Side-chain substitutions in a minibinder against a betaproteobacterial response regulator

The target is a response regulator from Betaproteobacteria, possibly a single domain of it, with this sequence: MEWPRSPTEAARQRPIRVLLVEDSPLIRKHLVALLEDSEGINVSDEVDTEAAAIAALDSNSFDAAVVDLQLREGSGFGVLQHLKRHYPDVLAVVLTNSNTPAMRARSLALGAHHFLDKSSEFDRVAELLEALR

The starting design is a 69-residue minibinder with this sequence: SRPPLTPEQREADARLSEELRERARRVFAENSRDEALAILMDFARASGSMRLSRLTFLAVMEVMRELAQ

The predicted pose of the binder on its target:
């Protein structure tokens, strides 16, 4: 016989809500599948522009944002600035193929908590998100 | 949360990763960028293997970086 979980335990078992900011529909769809393979992660919003990312952040609650620097319109830098100014408790993870020392330095200066390379560090994204639980 | 890979598993993943990069380079050479991406992402998704899907994604991202240089 299974007993219901306490309200505190149920709250701690809620999925990590993730905003995914990525301009390629095919890459975005694949990233959602890979991230949600972890049972505790929910990509609750997907956007492809800086303006849409800011609108999503202003309209919904997220635990983390996974942000590409190159977007269909605007840039991930603008999203990072908005996160730093208005939502400092949201984990800001840059995931990008634009991995240069200058891009890393600028992203970190704008408030990114982590800067990860798409081609070599993707596994660290799931680890960082799972750690929020 | 996954256990560390054994030396044998790391070697197998490295071999598979190189094979996937070679496949990706051929597909990009024979198709437009958007067509190549569609082919490779469909391959990754259709595999039914999260390991193959993840390694294919990483390979495609690396080849795209190579082509942008």
């Amino acid at each position: 016989m299974e007993w219901p979980r306490s309200p505190t335990e149920a709250a701690r078992q809620r999925p990590i809500r993730v905003l995914l900011v990525e301009d390629s529909p095919l890459i975005r769809k694949h990233l959602v599948a890979l991230l949600e393979d972890s049972e505790g992660i929910n990509v609750s919003d997907e956007v492809d522009t800086e303006a849409a990312a800011i609108a999503a952040l202003d309209s919904n609650s997220f635990d983390a944002a996974v942000v590409d620097l190159q977007l269909r319109e605007g840039s991930g830098f603008g999203v990072l600035q908005h996160l730093k100014r208005h939502y400092p408790d949201v984990l800001a993870v840059v995931l990008t193929n634009s991995n240069t020392p200058a891009m890393r330095a600028r992203s970190l200066a704008l408030g990114a908590h982590h800067f990860l390379d798409k081609s070599s560090e993707f596994d660290r994204v799931a680890e960082l998100l799972e750690a929020l639980r | 949360s996954r256990p560390p890979l054994t030396p044998e598993q790391r070697e197998a993943d490295a071999r598979l990763s190189e094979e996937l990069r070679e496949r990706a380079r051929r597909v990009f050479a024979e198709n437009s960028r958007d067509e190549a991406l569609a082919i490779l992402m469909d391959f990754a998704r259709a595999s039914g293997s999260m390991r193959l899907s993840r390694l294919t994604f990483l390979a495609v991202m690396e080849v795209m970086r190579e082509l942008a240089q």

The site has a hydrophobic middle and a polar rim. On the target, the helical residues L26, I27, L31, L34 and F122 form a nonpolar surface around H30. Beside it lie the loop residues N97, K118 and S119, with the acidic D37, D117 and D123 at the edges. The binder lays its third helix across this surface, while its second helix meets target L26, I27 and H30.

All structures and binding effects described here are computed predictions, and none has been measured. Each variant is compared with the parent sequence, meaning the best design up to that point.

The first variant is A44Q, in the binder's second helix, where the alanine only grazes target H30. It is predicted to bind more weakly, and A44 stays. The complex cannot be modelled with confidence, so the glutamine's contacts are unknown. There may be too little room beside the histidine for a longer side chain.

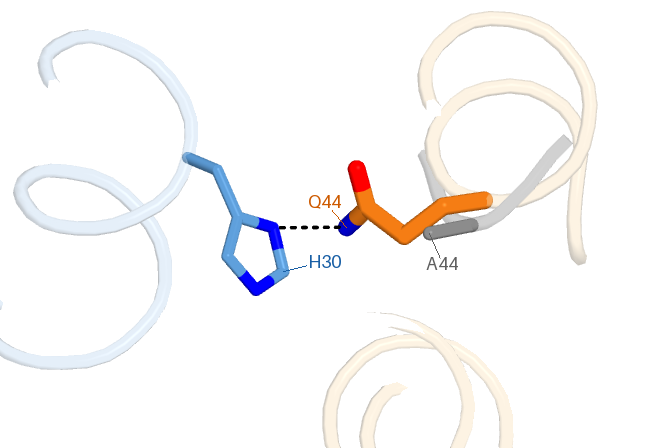
A44Q beside target H30, with the old side chain in gray, the new one in orange and the target in blue. The close-ups each come from a single predicted structure, whose polar contacts are dashed; the text follows the consensus of the predictions, so the two can differ.

F57N changes a third-helix phenylalanine that lies against target I27, H30, L31, L34 and F122. Weaker binding is predicted, and the substitution is dropped. No reliable pose emerges, but a small polar amide would presumably leave much of this hydrophobic patch uncovered.

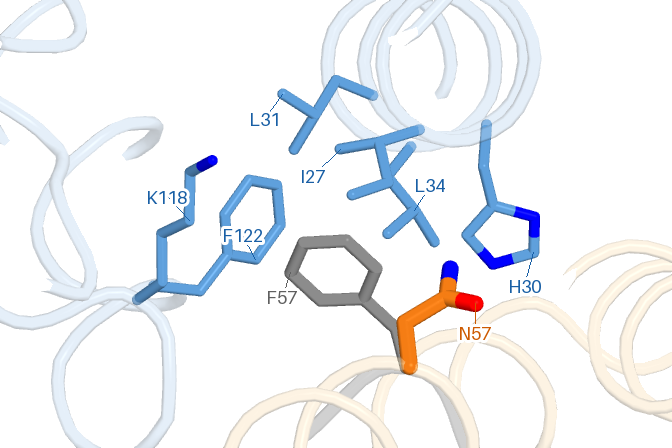
F57N laid onto the parent's pose, with target I27, H30, L31, L34, K118 and F122.

F57M puts a flexible, nonpolar chain in place of the same ring, amid the same target residues. This variant is also predicted to bind more weakly than the parent sequence, so F57 remains. Its placement on the target is uncertain. The result suggests that hydrophobicity alone is not enough, and that the ring's flat, rigid shape matters.

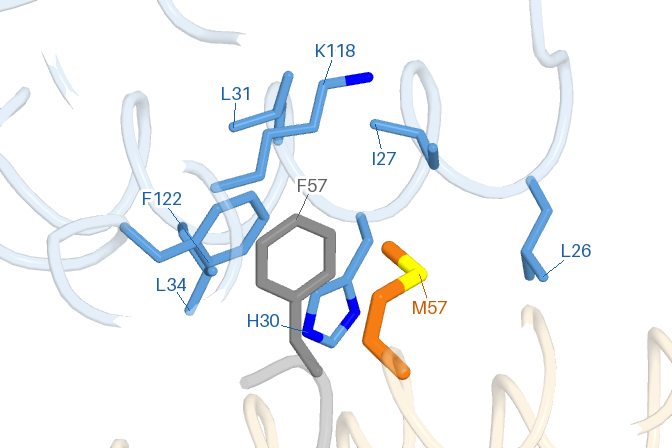
F57M among target L26, I27, H30, L31, L34, K118 and F122.

Near the end of the third helix, R65H replaces an arginine that forms a salt bridge with target D117 and a hydrogen bond with target S119. The prediction is for weaker binding, and the histidine is not kept. There is no dependable structure to inspect, but histidine is shorter and mostly uncharged at neutral pH, which probably makes it a poorer partner for the aspartate.

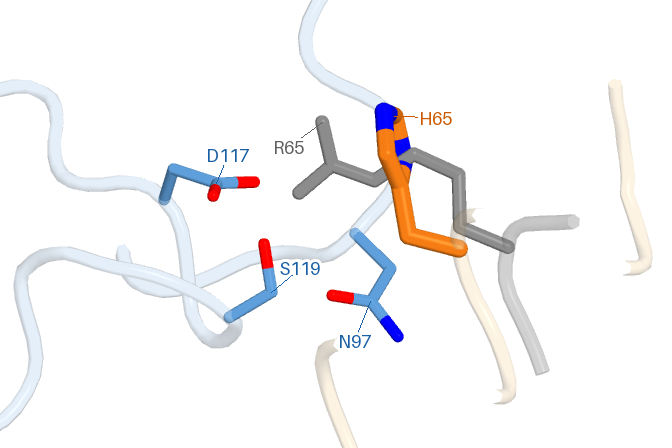
R65H with target N97, D117 and S119.

R45S, in the second helix, removes an arginine that sits close to another positive charge, target K29. Predicted binding is essentially unchanged, and the parent sequence keeps R45. The serine avoids the like-charge pairing and makes a hydrogen bond to target H30. These contacts look favorable and do not explain the flat result, though water may blunt both the old repulsion and the new bond.

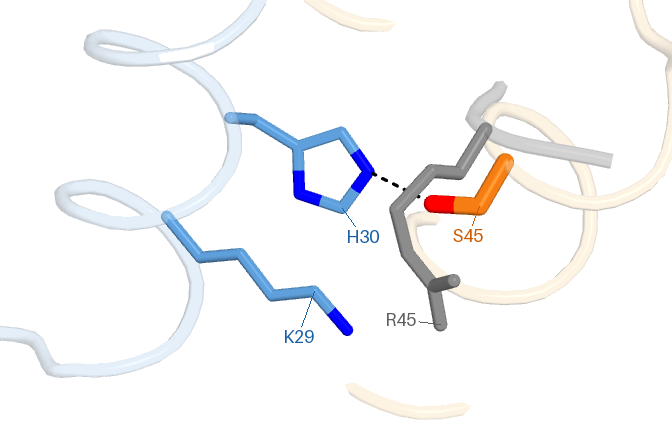
R45S with target K29 and H30.

R65K exchanges the arginine that engages target D117 and S119 for a lysine. The variant is predicted to bind more tightly and becomes the parent sequence. Lysine makes the same salt bridge and the same hydrogen bond, so the contacts do not account for its advantage. Taken with the histidine result, it suggests that this position suits a positive charge on a long side chain.

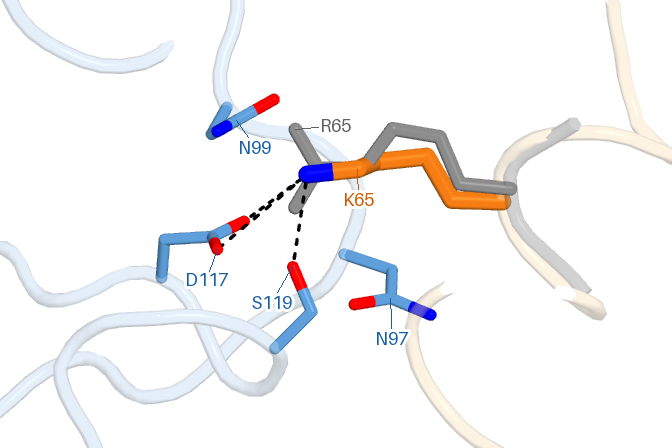
R65K with target N97, N99, D117 and S119.

F57Y adds a hydroxyl to the binder ring that rests among target I27, H30, L31, L34 and F122. Binding is predicted to be far weaker, and phenylalanine is retained. The tyrosine variant cannot be placed reliably. A likely difficulty is that the hydroxyl lengthens the side chain and pushes a polar group into nonpolar surroundings, where it would shed water without a good partner in return.

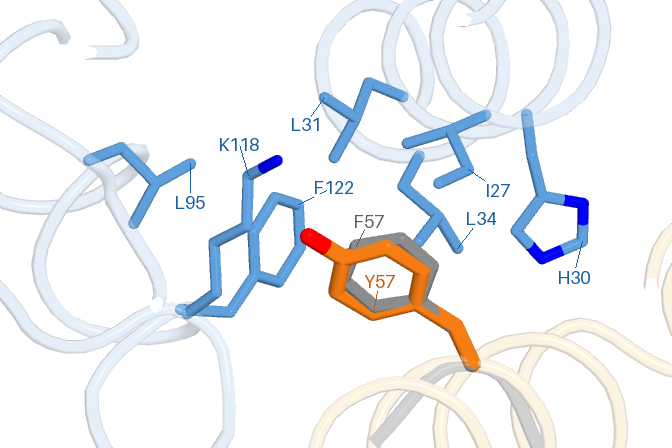
F57Y among target I27, H30, L31, L34, L95, K118 and F122.

M64Y alters a third-helix methionine that leans on target I27. This variant is predicted to bind much more weakly and is set aside. Its bound arrangement is unresolved. Methionine can bend around a branched neighbor such as isoleucine, whereas a broad, rigid phenol may not fit the same space.

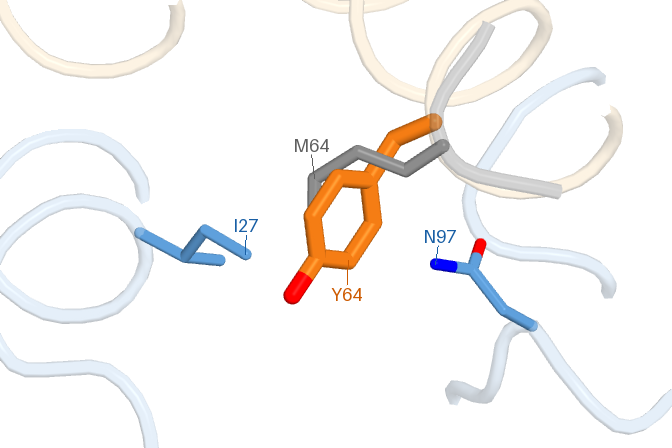
M64Y with target I27 and N97.

In K65T, threonine replaces the binder lysine that reaches target D117 and S119. Predicted binding falls sharply, so K65 stays. No trustworthy pose is available, but a short, neutral side chain cannot form the salt bridge, and its beta branch is unfavorable in a helix. The residues tried here all fit the idea that reach and positive charge are needed together.

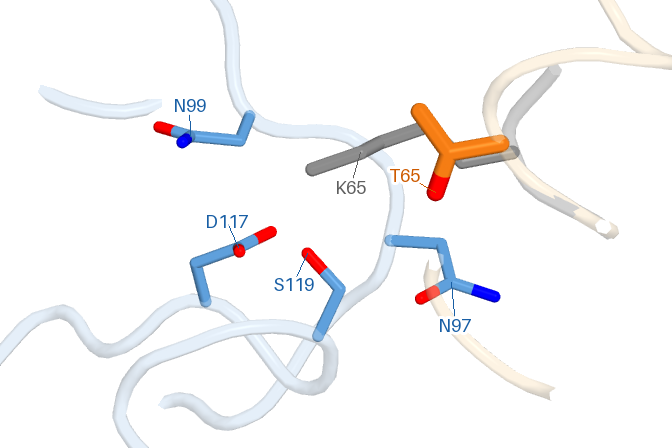
K65T with target N97, N99, D117 and S119.

L37Y enlarges a second-helix leucine that contacts target I27 in the parent sequence. The variant is predicted to bind far more weakly, and the leucine is kept. The modelling does not settle on a complex. Leucine against isoleucine is a compact aliphatic pairing, and the larger tyrosine may hold the helix away from the target.

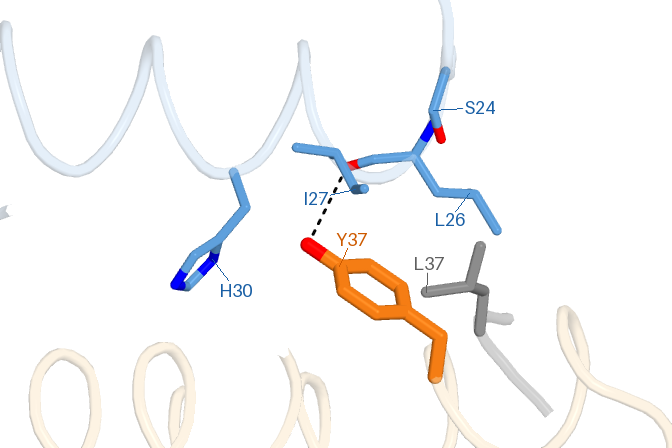
L37Y with target S24, L26, I27 and H30.

About a turn earlier in that helix, D34L replaces a binder aspartate that only brushes target L26. Much weaker binding is predicted, and D34 remains. With no credible pose, there is no sign that the new leucine pairs with L26, and the aspartate's marginal contact does not explain so large a loss. It may matter more to the binder's own structure or surface charge.

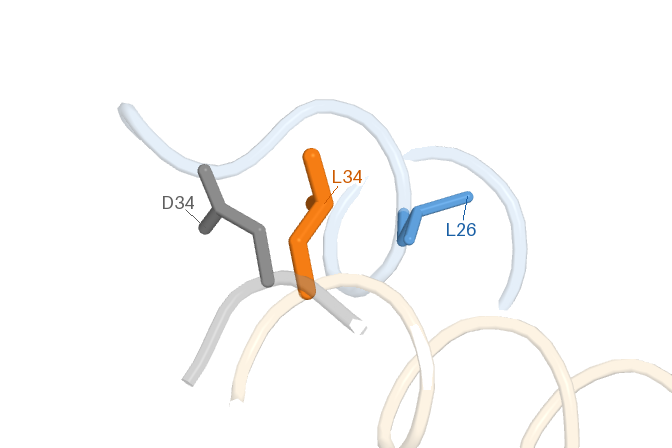
D34L beside target L26.

M41N puts an amide in place of the second-helix methionine that lies against target H30. It is predicted to bind much more weakly and is not carried forward. The new contacts cannot be assigned with confidence. Asparagine is shorter, more polar and a poorer helix former, so it probably gives up the nonpolar contact with the histidine ring.

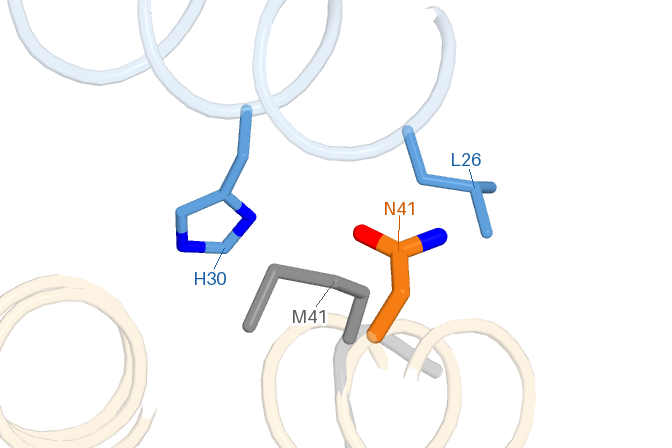
M41N laid onto the parent's pose, with target L26 and H30.

L52V shortens a third-helix leucine that has no persistent contact with the target. Tighter binding is predicted, and V52 joins K65 in the parent sequence. The valine makes no lasting target contact either, and its neighbor, binder S53, loses a hydrogen bond to target H30. The contacts do not explain the gain, which could come from a small shift in how the binder's helices sit together.

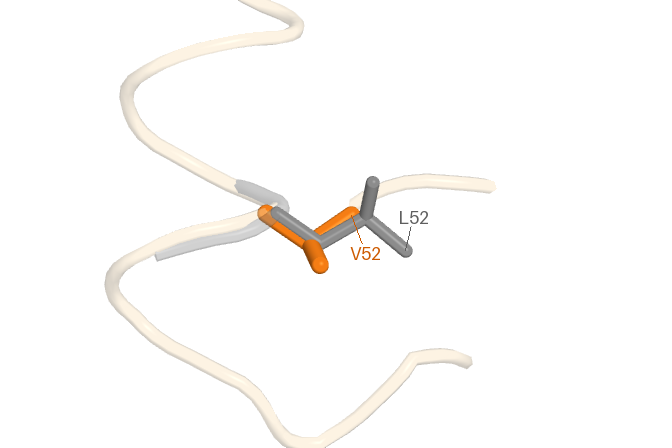
L52V, with no target residue near enough to be drawn.

M61N changes a third-helix methionine whose side chain touches target I27, K118 and S119, at a position that also has a backbone hydrogen bond with target N97. The variant is predicted to bind more weakly, so M61 stays. The asparagine hydrogen-bonds to N97 and sits against N97, K118 and S119, but it no longer reaches I27, and binder M64 loses its contact with I27 too. The polar contacts apparently fail to make up for uncovering that isoleucine.

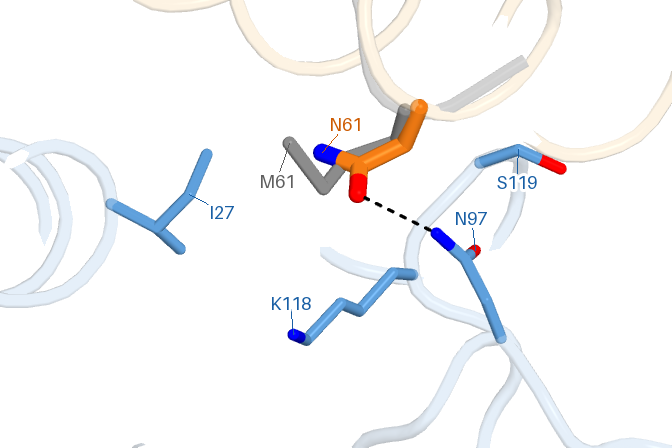
M61N with target I27, N97, K118 and S119.

E22A removes a charge from the binder's first helix, where the glutamate has no regular partner on the target. Predicted binding is about the same, and the parent sequence is left as it is. The alanine likewise stays clear of the target, as one would expect of a position outside the interface.

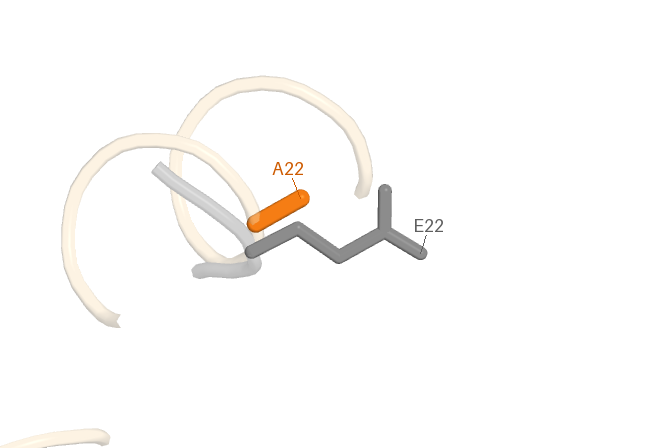
E22A, with no target residue within drawing range.

E62N replaces the third-helix glutamate that hydrogen-bonds to target S119. Here the prediction is weaker binding, and E62 is retained. The asparagine still touches S119 and now bonds to its backbone. A hydrogen bond therefore survives, but the longer, charged glutamate may make a better one, or may help stabilize the binder's helix.

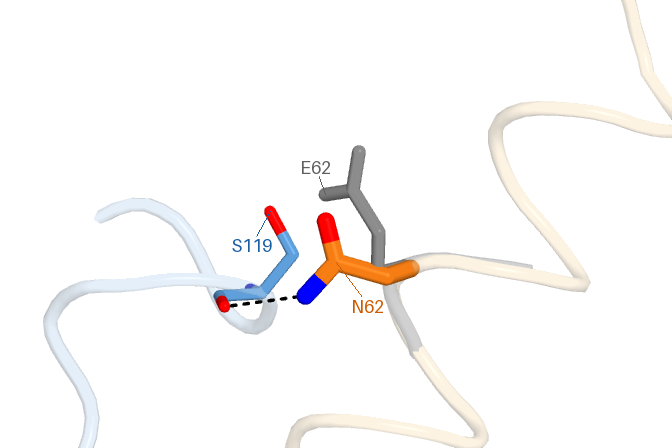
E62N beside target S119.

R54Q neutralizes the third-helix arginine that forms a salt bridge with target D123. This variant is predicted to bind far more weakly and is discarded. Its position on the target is poorly defined. Glutamine can donate hydrogen bonds but has neither the charge nor the length of arginine, so loss of the ion pair is the likely cause.

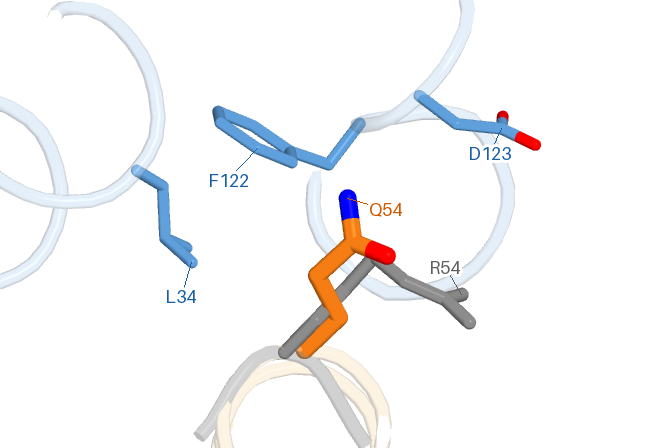
R54Q with target L34, F122 and D123.

M41F puts an aromatic ring in place of the binder methionine that rests on target H30. The variant is predicted to bind much more tightly and becomes the parent sequence. The phenylalanine keeps the H30 contact and extends to target L26 and I27. Elsewhere, binder A38 now meets target L26, and binder F57 meets target K118. The ring seems to fill nonpolar space that methionine leaves open and to seat both helices better, a reading that also fits the loss with the small, polar asparagine.

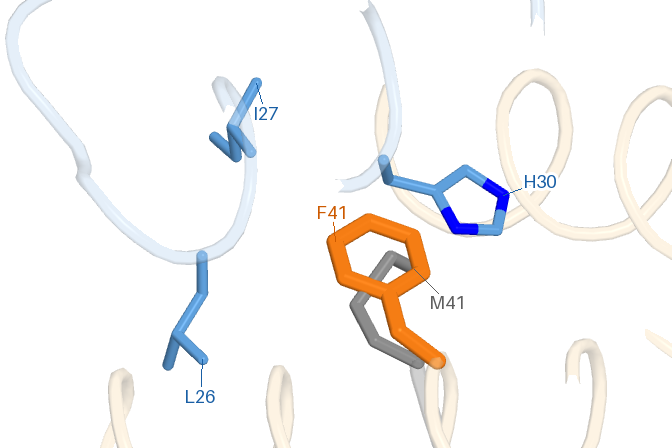
M41F with target L26, I27 and H30.

F57I substitutes a branched aliphatic side chain for the binder ring, which now contacts target H30, L31, L34, K118 and F122. Far weaker binding is predicted, and F57 stays. No convincing complex is obtained. Isoleucine is hydrophobic but shorter, with its bulk close to the backbone, and it probably cannot cover the surface that the ring spans.

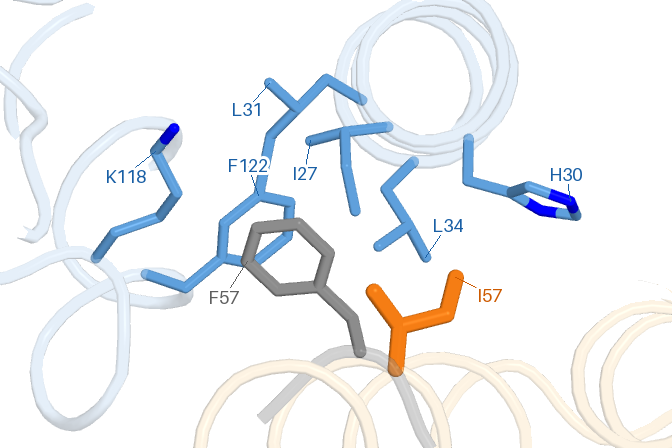
F57I among target I27, H30, L31, L34, K118 and F122.

The best design of the series carries M41F, L52V and R65K, has a confidently modelled interface, and is predicted to bind much more tightly than the start. Its sequence is: SRPPLTPEQREADARLSEELRERARRVFAENSRDEALAILFDFARASGSMRVSRLTFLAVMEVMKELAQ

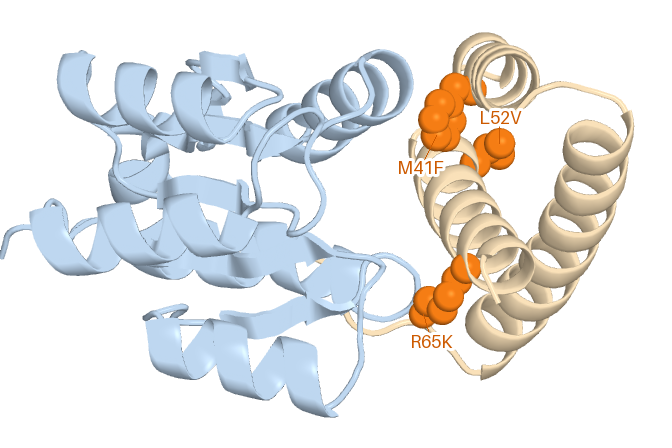
The whole final complex, with the target in pale blue, the binder in pale orange and the side chains that differ from the start as orange spheres.

Against this target, the predictions favor a closely fitted hydrophobic center built on binder F57 and F41. F57 covers the patch around target L31, L34 and F122, and asparagine, methionine, tyrosine and isoleucine all do worse there. F41 spans target L26, I27 and H30. Around these rings, binder L37, M61 and M64 keep target I27 covered with nonpolar side chains, and A38 touches target L26. Binder M50 lies against target L34 and D37, though no variant tests it.

At the rim, the predictions favor long, charged binder side chains: arginine at 54 for target D123, lysine ahead of arginine at 65 for target D117, and glutamate at 62 for target S119. They also prefer binder V52 and D34 for reasons the contacts leave open, and are indifferent to the substitutions tried at 22 and 45. The things to avoid in the binder, on this computed evidence, are small polar residues at 41, 57 and 61, tyrosine at 37, 57 and 64, glutamine in place of the small A44, and shorter, neutral replacements for the charged residues at 54, 62 and 65.